# Redesigning a minibinder against YtxJ

The surface this binder covers is a largely hydrophobic patch on YtxJ, a bacillithiol system redox-active protein from Gracilimonas. Part of it comes from a helix near the N-terminus, and the rest from a later loop and the helix that follows. Arginines sit alongside the greasy side chains.

Target sequence: MSIFDSIRDIFKSESDGSVNPKWGKLTASSELSEIEEASHSKPQLIYKHSTRCATSYFALKDLQKIPESTFENINGYLVDVIGQRTLSGEISKYFNIRHESPQVIIVKDGEVIWTASHGNVRTESILDVIE

Starting binder, 70 residues: QYFLPAELTEDFFIRFLKEFAAYNPGVDLDEFIDIFEEFYEEELREQGGREISWEEFFERFRRFYRRKQQ

The binder meets this surface mainly through its first two helices and the loop between them. Every structure and effect described here comes from computational prediction, with nothing measured. Each design mutates the running best and is compared with it.

## L29M

Which binds more tightly, the L29M variant or the running best? The running best, by a wide predicted margin.

Leu29, in the binder's second helix, rests against the target's Phe11 and Arg52 and makes a backbone hydrogen bond with Arg52. With methionine, the binder has no reliable placement. The longer, more flexible side chain may fill this spot less snugly.

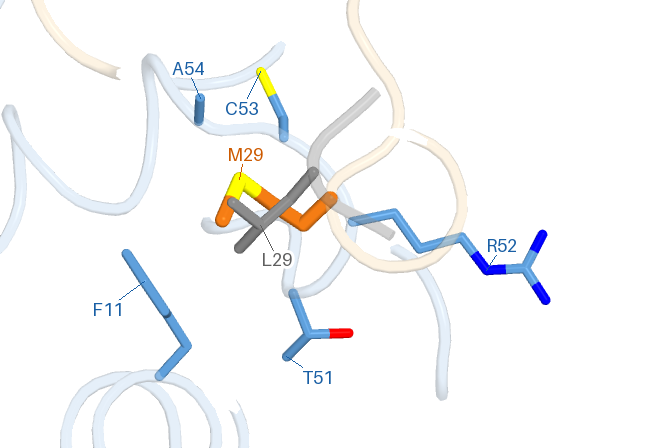
L29M beside the target's Phe11, Arg52 and Ala54, with the old side chain gray, the new one orange and target residues blue. These views use one predicted model apiece and draw its polar contacts as dashes; the discussion ignores those that don't recur across predictions.

## I33V

Is I33V worth making? Not for binding, where no real change is expected.

Ile33, in the binder's second helix, lies against the target's Ile7, Arg8 and Phe11. Valine is one carbon smaller and loses Ile7 while keeping the other two. A compact, branched side chain seems sufficient, but Ile33 stays.

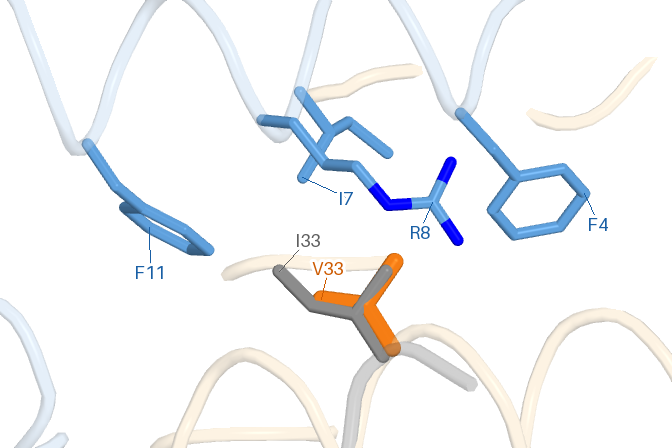
I33V with the target's Phe4, Ile7, Arg8 and Phe11.

## L17Q and L29I

Would the binder lose grip with L17Q and L29I? Yes, its predicted grip loosens sharply.

Leu17, in the binder's first helix, sits against the target's Phe11, Ala54 and Phe58, and Leu29 shares Phe11. The variant has no dependable bound structure. Glutamine brings a polar amide to a greasy site, while isoleucine branches closer to the backbone than leucine. Either could be responsible.

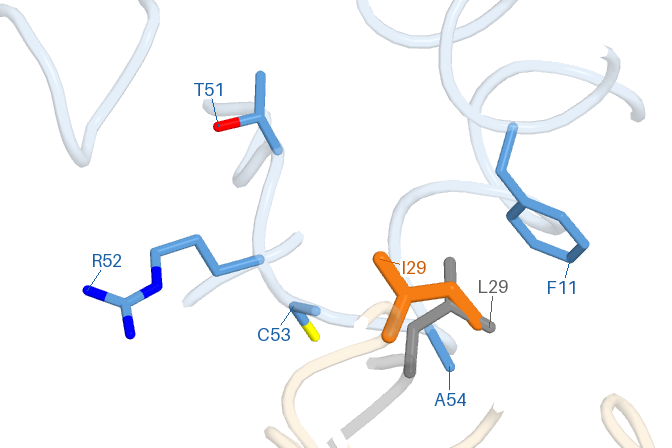
L29I with the target's Phe11, Arg52 and Ala54.

## F13M and E37M

What do F13M and E37M do to binding? It is predicted to become much weaker.

The binder's Phe13, in the first helix, contacts the target's Ile7 and Phe11. Its Glu37, in the second, lies against the target's Phe4 and forms a salt bridge with Arg8. Methionine offers neither a ring nor a charge, and the variant's position is uncertain. The two effects cannot be separated.

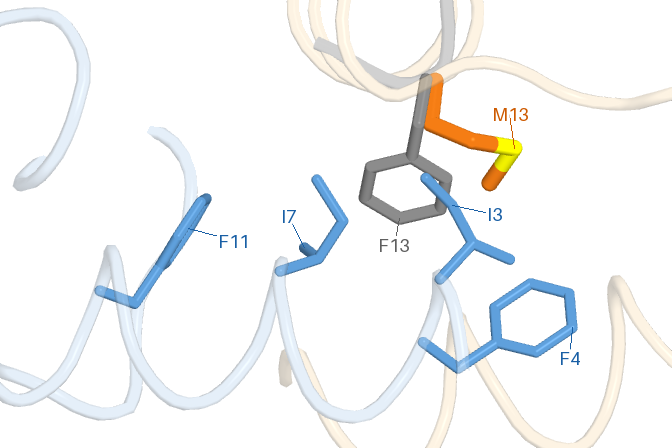
F13M with the target's Ile3, Phe4, Ile7 and Phe11.

## D28N

Does D28N leave binding intact? Yes, it is essentially untouched in the prediction.

Asp28, in the binder's loop, forms a salt bridge with the target's Arg52. Neutral asparagine only grazes that arginine. The bridge seems to contribute little, perhaps because water competes for both charges. The running best keeps Asp28.

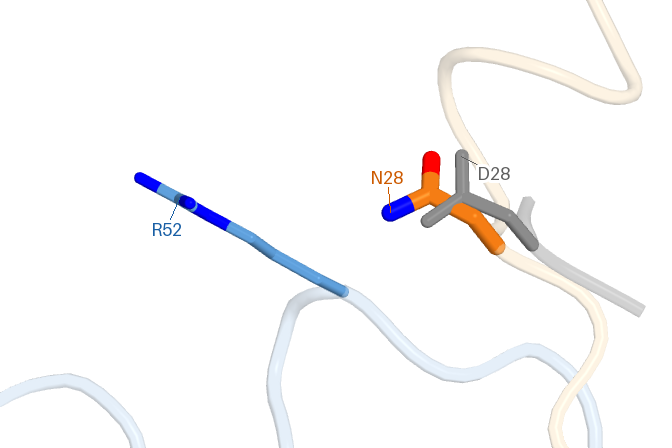
D28N and the target's Arg52.

## F36D

Is it fair to say that F36D outperforms the running best? No, it is predicted to do far worse.

Phe36, in the binder's second helix, meets the target's Phe4, and with aspartate no convincing complex emerges. A short, charged side chain is a poor partner for an aromatic ring. Losing phenylalanine may also unsettle the binder's own fold.

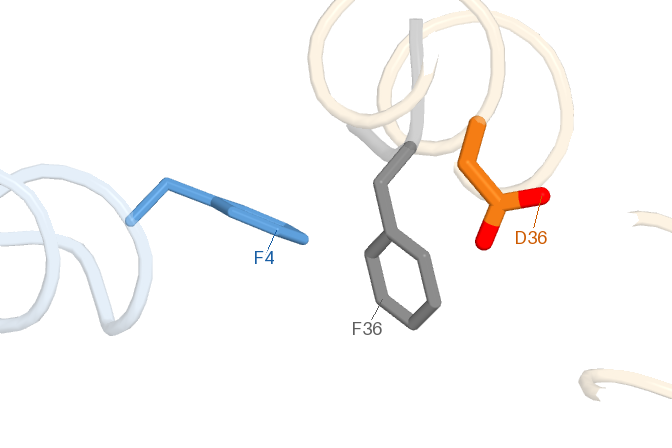
F36D near the target's Phe4, with the variant laid onto the earlier design's pose.

## D28K and I33Y

Which holds the target better, the running best or the variant with D28K and I33Y? The running best is predicted to be far stronger.

The variant cannot be placed with confidence. Lysine at binder position 28 puts a positive charge near the target's Arg52, which may cost more than simply neutralizing Asp28. Tyrosine at 33 may crowd the target's Ile7, Arg8 and Phe11. Both explanations remain open.

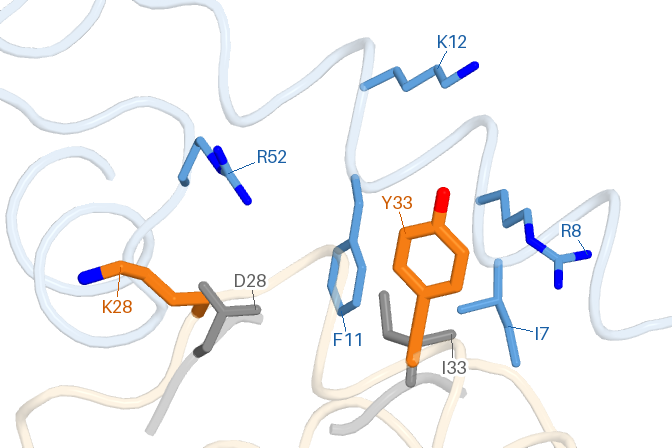
I33Y and D28K with the target's Ile7, Arg8, Phe11 and Arg52.

## A21F and L29I

Are A21F and L29I worth making together? Probably not, as binding is predicted to fall steeply.

Ala21, in the binder's first helix, only brushes the target's Ala54, and there may be no room for a ring. The variant finds no trustworthy binding position. This is the second poor result involving L29I, which casts suspicion on it, though both times it has company.

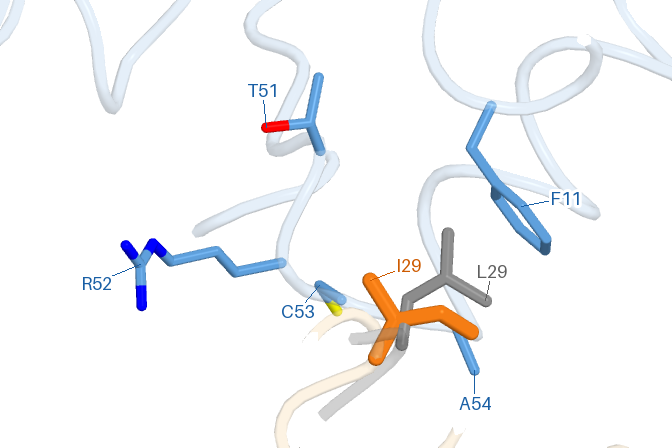
L29I among the target's Phe11, Arg52, Cys53 and Ala54.

## F13I and A21T

Would F13I and A21T loosen the binder's grip? No, the predicted grip tightens greatly.

Both sit in the binder's first helix. Where Phe13 touched the target's Ile7 and Phe11, Ile13 nestles against Ile3, Phe4 and Ile7. Thr21 reaches the target's Thr55, whereas alanine made only glancing contact with Ala54.

Neighbors adjust too. The binder's Glu10 picks up the target's Ile3 and Ile7, and its Ile14 gains Ile7 while leaving Phe11 and Tyr57. The helix appears to seat better on the target's N-terminal helix, though neither mutation can be credited alone. Both are carried forward in the new running best.

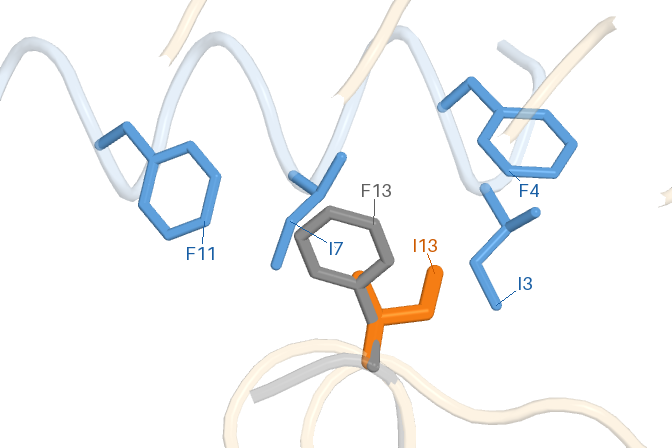
F13I with the target's Ile3, Phe4, Ile7 and Phe11.

## P25L and E37D

How do P25L and E37D affect binding? It is predicted to weaken.

Pro25, in the binder's loop, makes a backbone hydrogen bond to the target's Thr55, while Leu25 has no lasting contact. Asp37 still touches the target's Phe4 but loses the salt bridge to Arg8, plausibly because it is shorter than glutamate.

The binder's Asp30 pairs with Arg8 instead and its Val27 leans on the target's Ala54, but its Tyr40 leaves Phe4. The exchange is a net loss that cannot be pinned on one mutation.

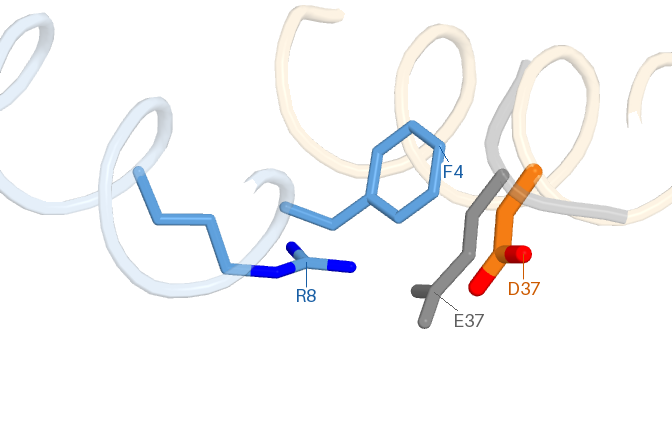
E37D with the target's Phe4 and Arg8.

## P25G

Does binding survive P25G? Yes, with about the same predicted strength.

Glycine in the binder's loop also gives up the hydrogen bond to the target's Thr55, and the binder's Val27 again settles against Ala54. The bond appears dispensable, or the new contact offsets its loss. Pro25 stays.

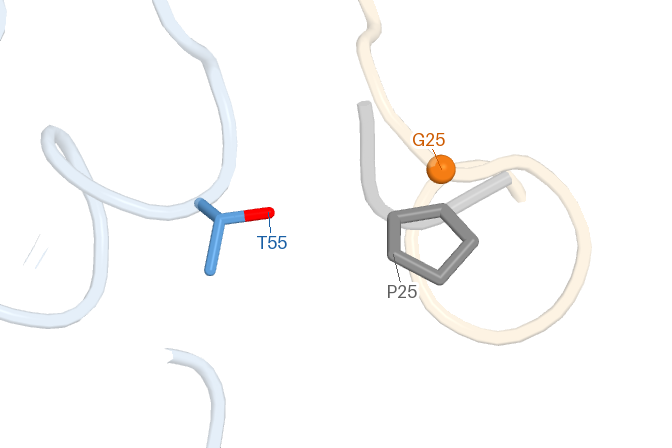
P25G and the target's Thr55.

## L17G and E37D

Does the variant with L17G and E37D beat the running best? No, it falls far behind in the prediction.

No reliable complex is found. Glycine removes the binder side chain that covered the target's Phe11, Ala54 and Phe58, and it tends to destabilize helices. E37D previously appeared in a milder loss, so L17G is a likely contributor, although it is not tested alone.

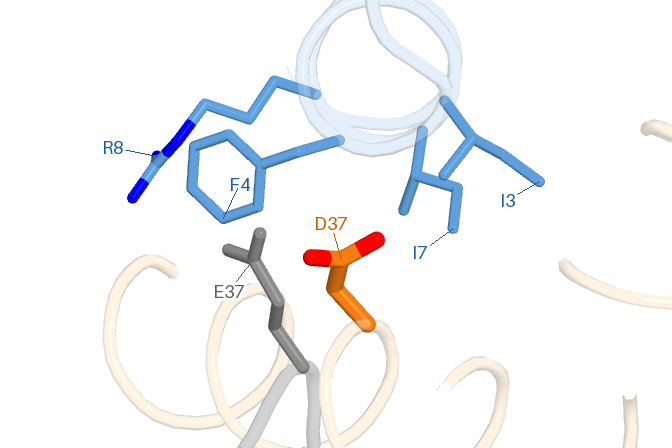
E37D with the target's Ile3, Phe4, Ile7 and Arg8.

## L29Q and D34N

Which binds more tightly, the variant with L29Q and D34N or the running best? The running best, with a large predicted lead.

Both mutations are in the binder's second helix. Gln29 keeps leucine's contacts with the target's Phe11, Arg52, Cys53 and Ala54, including the backbone hydrogen bond. Asn34 replaces aspartate's salt bridge to the target's Arg8 with a hydrogen bond.

So little changes that contacts alone do not explain the drop. Burying a polar amide beside Phe11 may be costly, as may losing the charge pairing.

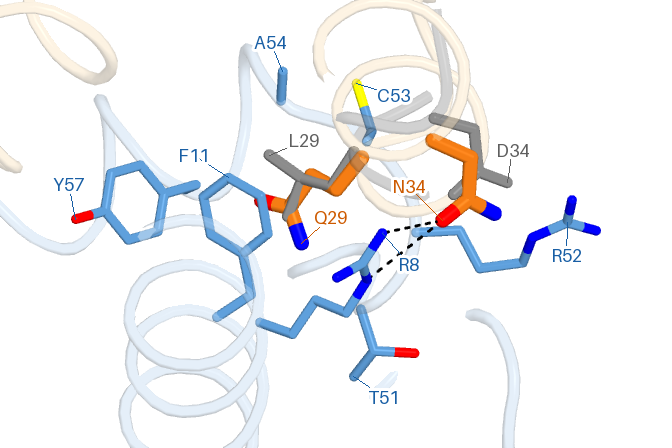
L29Q and D34N with the target's Arg8, Phe11, Arg52 and Ala54.

## K18Y

Is K18Y worthwhile? Not for binding, which is expected to stay about level.

Lys18, in the binder's first helix, lies along the target's Phe58. Tyrosine does the same, and the binder's Thr21 now touches Phe58 too. Lysine's hydrocarbon stem may already supply what this spot needs, and it is retained.

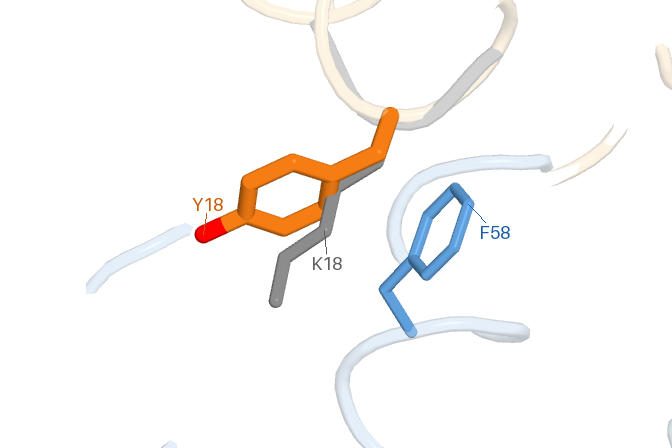
K18Y and the target's Phe58.

## E10L and V27F

Would E10L and V27F cost the binder its grip? Yes, a large loss is predicted.

Glu10, in the binder's first helix, contacts the target's Ile3, Ser6, Ile7 and Ile10 and hydrogen bonds to Ser6. Val27, in the binder's loop, makes a backbone hydrogen bond with the target's Ala54. The variant's placement is unresolved. Leucine cannot make glutamate's hydrogen bond, and phenylalanine may distort the loop.

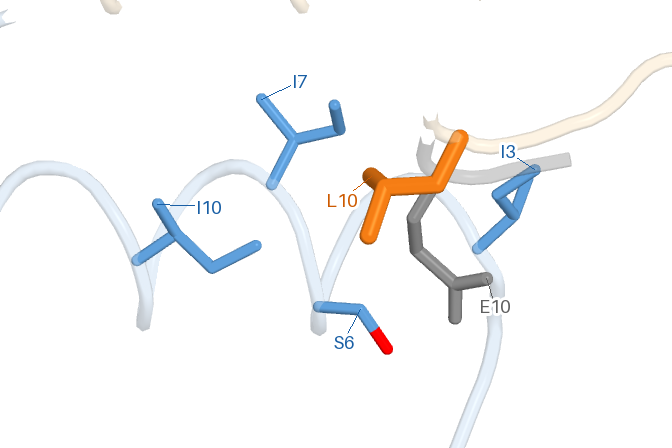
E10L with the target's Ile3, Ser6, Ile7 and Ile10.

## E10F and V27F

What happens to binding with E10F and V27F? It is predicted to become far weaker.

The binder's Phe10 keeps only the target's Ile7 and Ile10. Phe27 touches the target's Ala54, but the backbone hydrogen bond is gone. The binder's Leu8 also loses the target's Ile3, and its Ile14 trades Ile7 and Phe58 for Phe11.

Added bulk may be pushing the binder out of position. V27F is common to this design and the previous one, but both also remove Glu10, so the cause is unsettled.

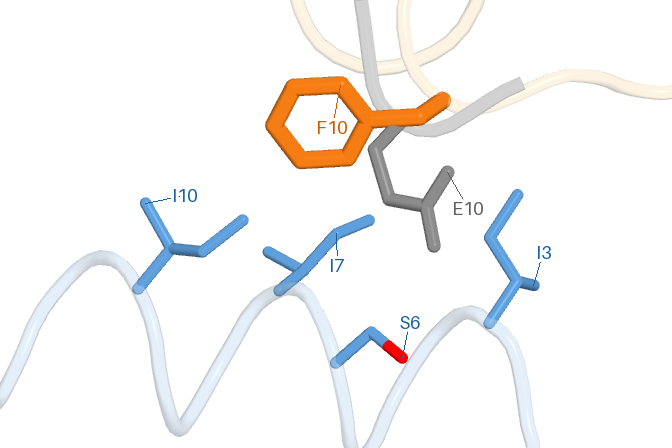
E10F with the target's Ile3, Ser6, Ile7 and Ile10.

## P25I

Does P25I preserve binding? Yes, it is predicted to be essentially unchanged.

Isoleucine loses the loop's hydrogen bond to the target's Thr55, while the binder's Val27 and Ile14 gain contact with the target's Ala54 and Phe11, respectively. Pro25 is kept. With glycine and isoleucine both tolerated, E37D looks the likelier cause of the earlier loss alongside P25L, though leucine is never tried alone.

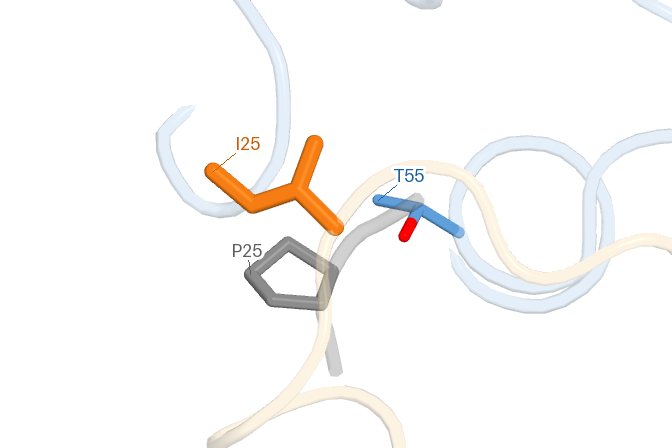
P25I and the target's Thr55.

## D30F

Can D30F be said to outperform the running best? Yes, it is predicted to bind more strongly.

Asp30, in the binder's second helix, has no persistent contact with the target. Phenylalanine reaches the target's Phe11, Lys12 and Arg52. A ring suits these neighbors, since it can lie against another ring and along the long side chains of lysine and arginine.

The binder's Ile14 also regains Phe11 and its Asp28 rests against Arg52, while its Glu10 loses some contact with the target's Ser6. The gain probably comes from covering more surface around Phe11. D30F joins the running best.

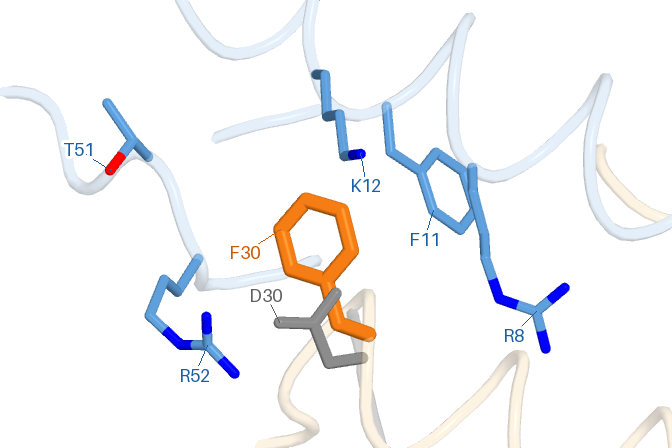
D30F with the target's Phe11, Lys12 and Arg52.

## L17Y

Which binds better, the L17Y variant or the running best? The running best, and the predicted gap is large.

In the binder's first helix, Leu17 spans the target's Phe11, Ala54 and Phe58, whereas tyrosine keeps only Ala54. The binder's Leu8 leaves the target's Ile3 and Phe4, and its Ile14 swaps Phe11 for Tyr57. Its Glu10 now hydrogen bonds to Tyr57 and forms a salt bridge with the target's Lys61.

Tyrosine seems too large for the site, shifting the binder into a position where new polar contacts do not repay the lost hydrophobic ones.

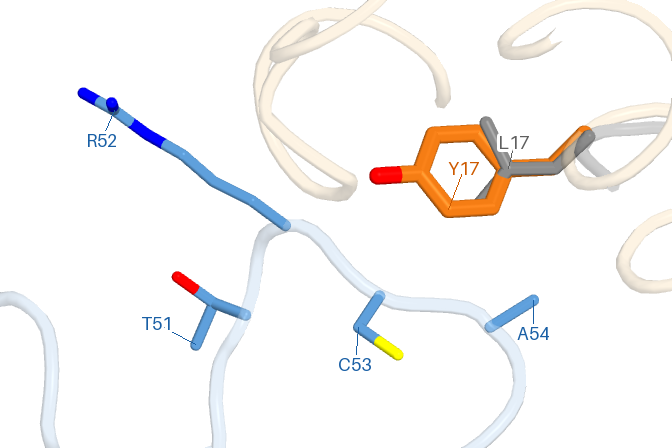
L17Y with the target's Thr51, Arg52, Cys53 and Ala54, the old binder laid onto the new pose.

## What this target wants from a binder

The best design overall carries F13I, A21T and D30F. It is predicted to bind far better than the starting design, with a confidently modelled interface.

Final sequence: QYFLPAELTEDFIIRFLKEFTAYNPGVDLFEFIDIFEEFYEEELREQGGREISWEEFFERFRRFYRRKQQ

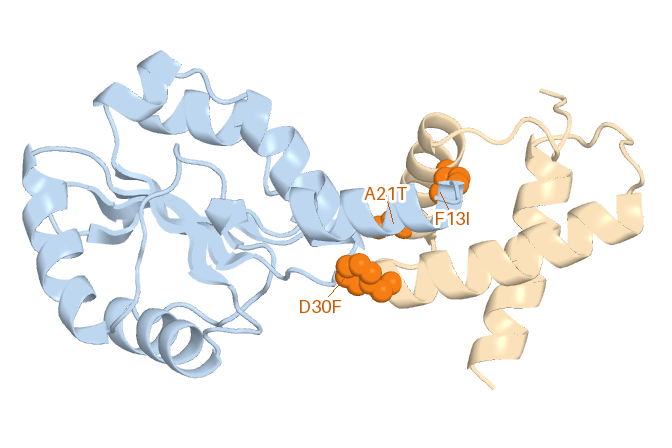
The final complex, with the target pale blue, the binder pale orange and side chains that differ from the start as orange spheres.

The predictions favor close-fitting hydrophobic cover around the target's Phe11. Leucine is preferred at binder positions 17 and 29, where every design with a replacement fares much worse. Ile14 and a compact, branched side chain at 33, isoleucine or valine, add to that cover. An aromatic ring at 30 extends it toward the target's Lys12 and Arg52.

The target's Ile3, Phe4 and Ile7 form a second hydrophobic patch, met by the binder's Leu8, Ile13 and Phe36, with Tyr40 alongside. Ile13 is favored as a pair with Thr21, whose small side chain fits by the target's Ala54 and Thr55.

On the polar side, the predictions favor keeping the binder's Asp34 and Glu37 opposite the target's Arg8, and keeping Glu10 and the loop's Val27, although that evidence comes from paired mutations. Binder positions 18, 25 and 28 are more forgiving, accepting tyrosine, glycine or isoleucine, and asparagine, respectively.

The changes to avoid, on these predictions, are a charge at binder position 36, a large ring at 17 and even a conservative swap at 29. Polar residues at 17 or 29, rings at 21, 27 or 33, and a positive charge at 28 are also suspect, though each is seen only beside another mutation.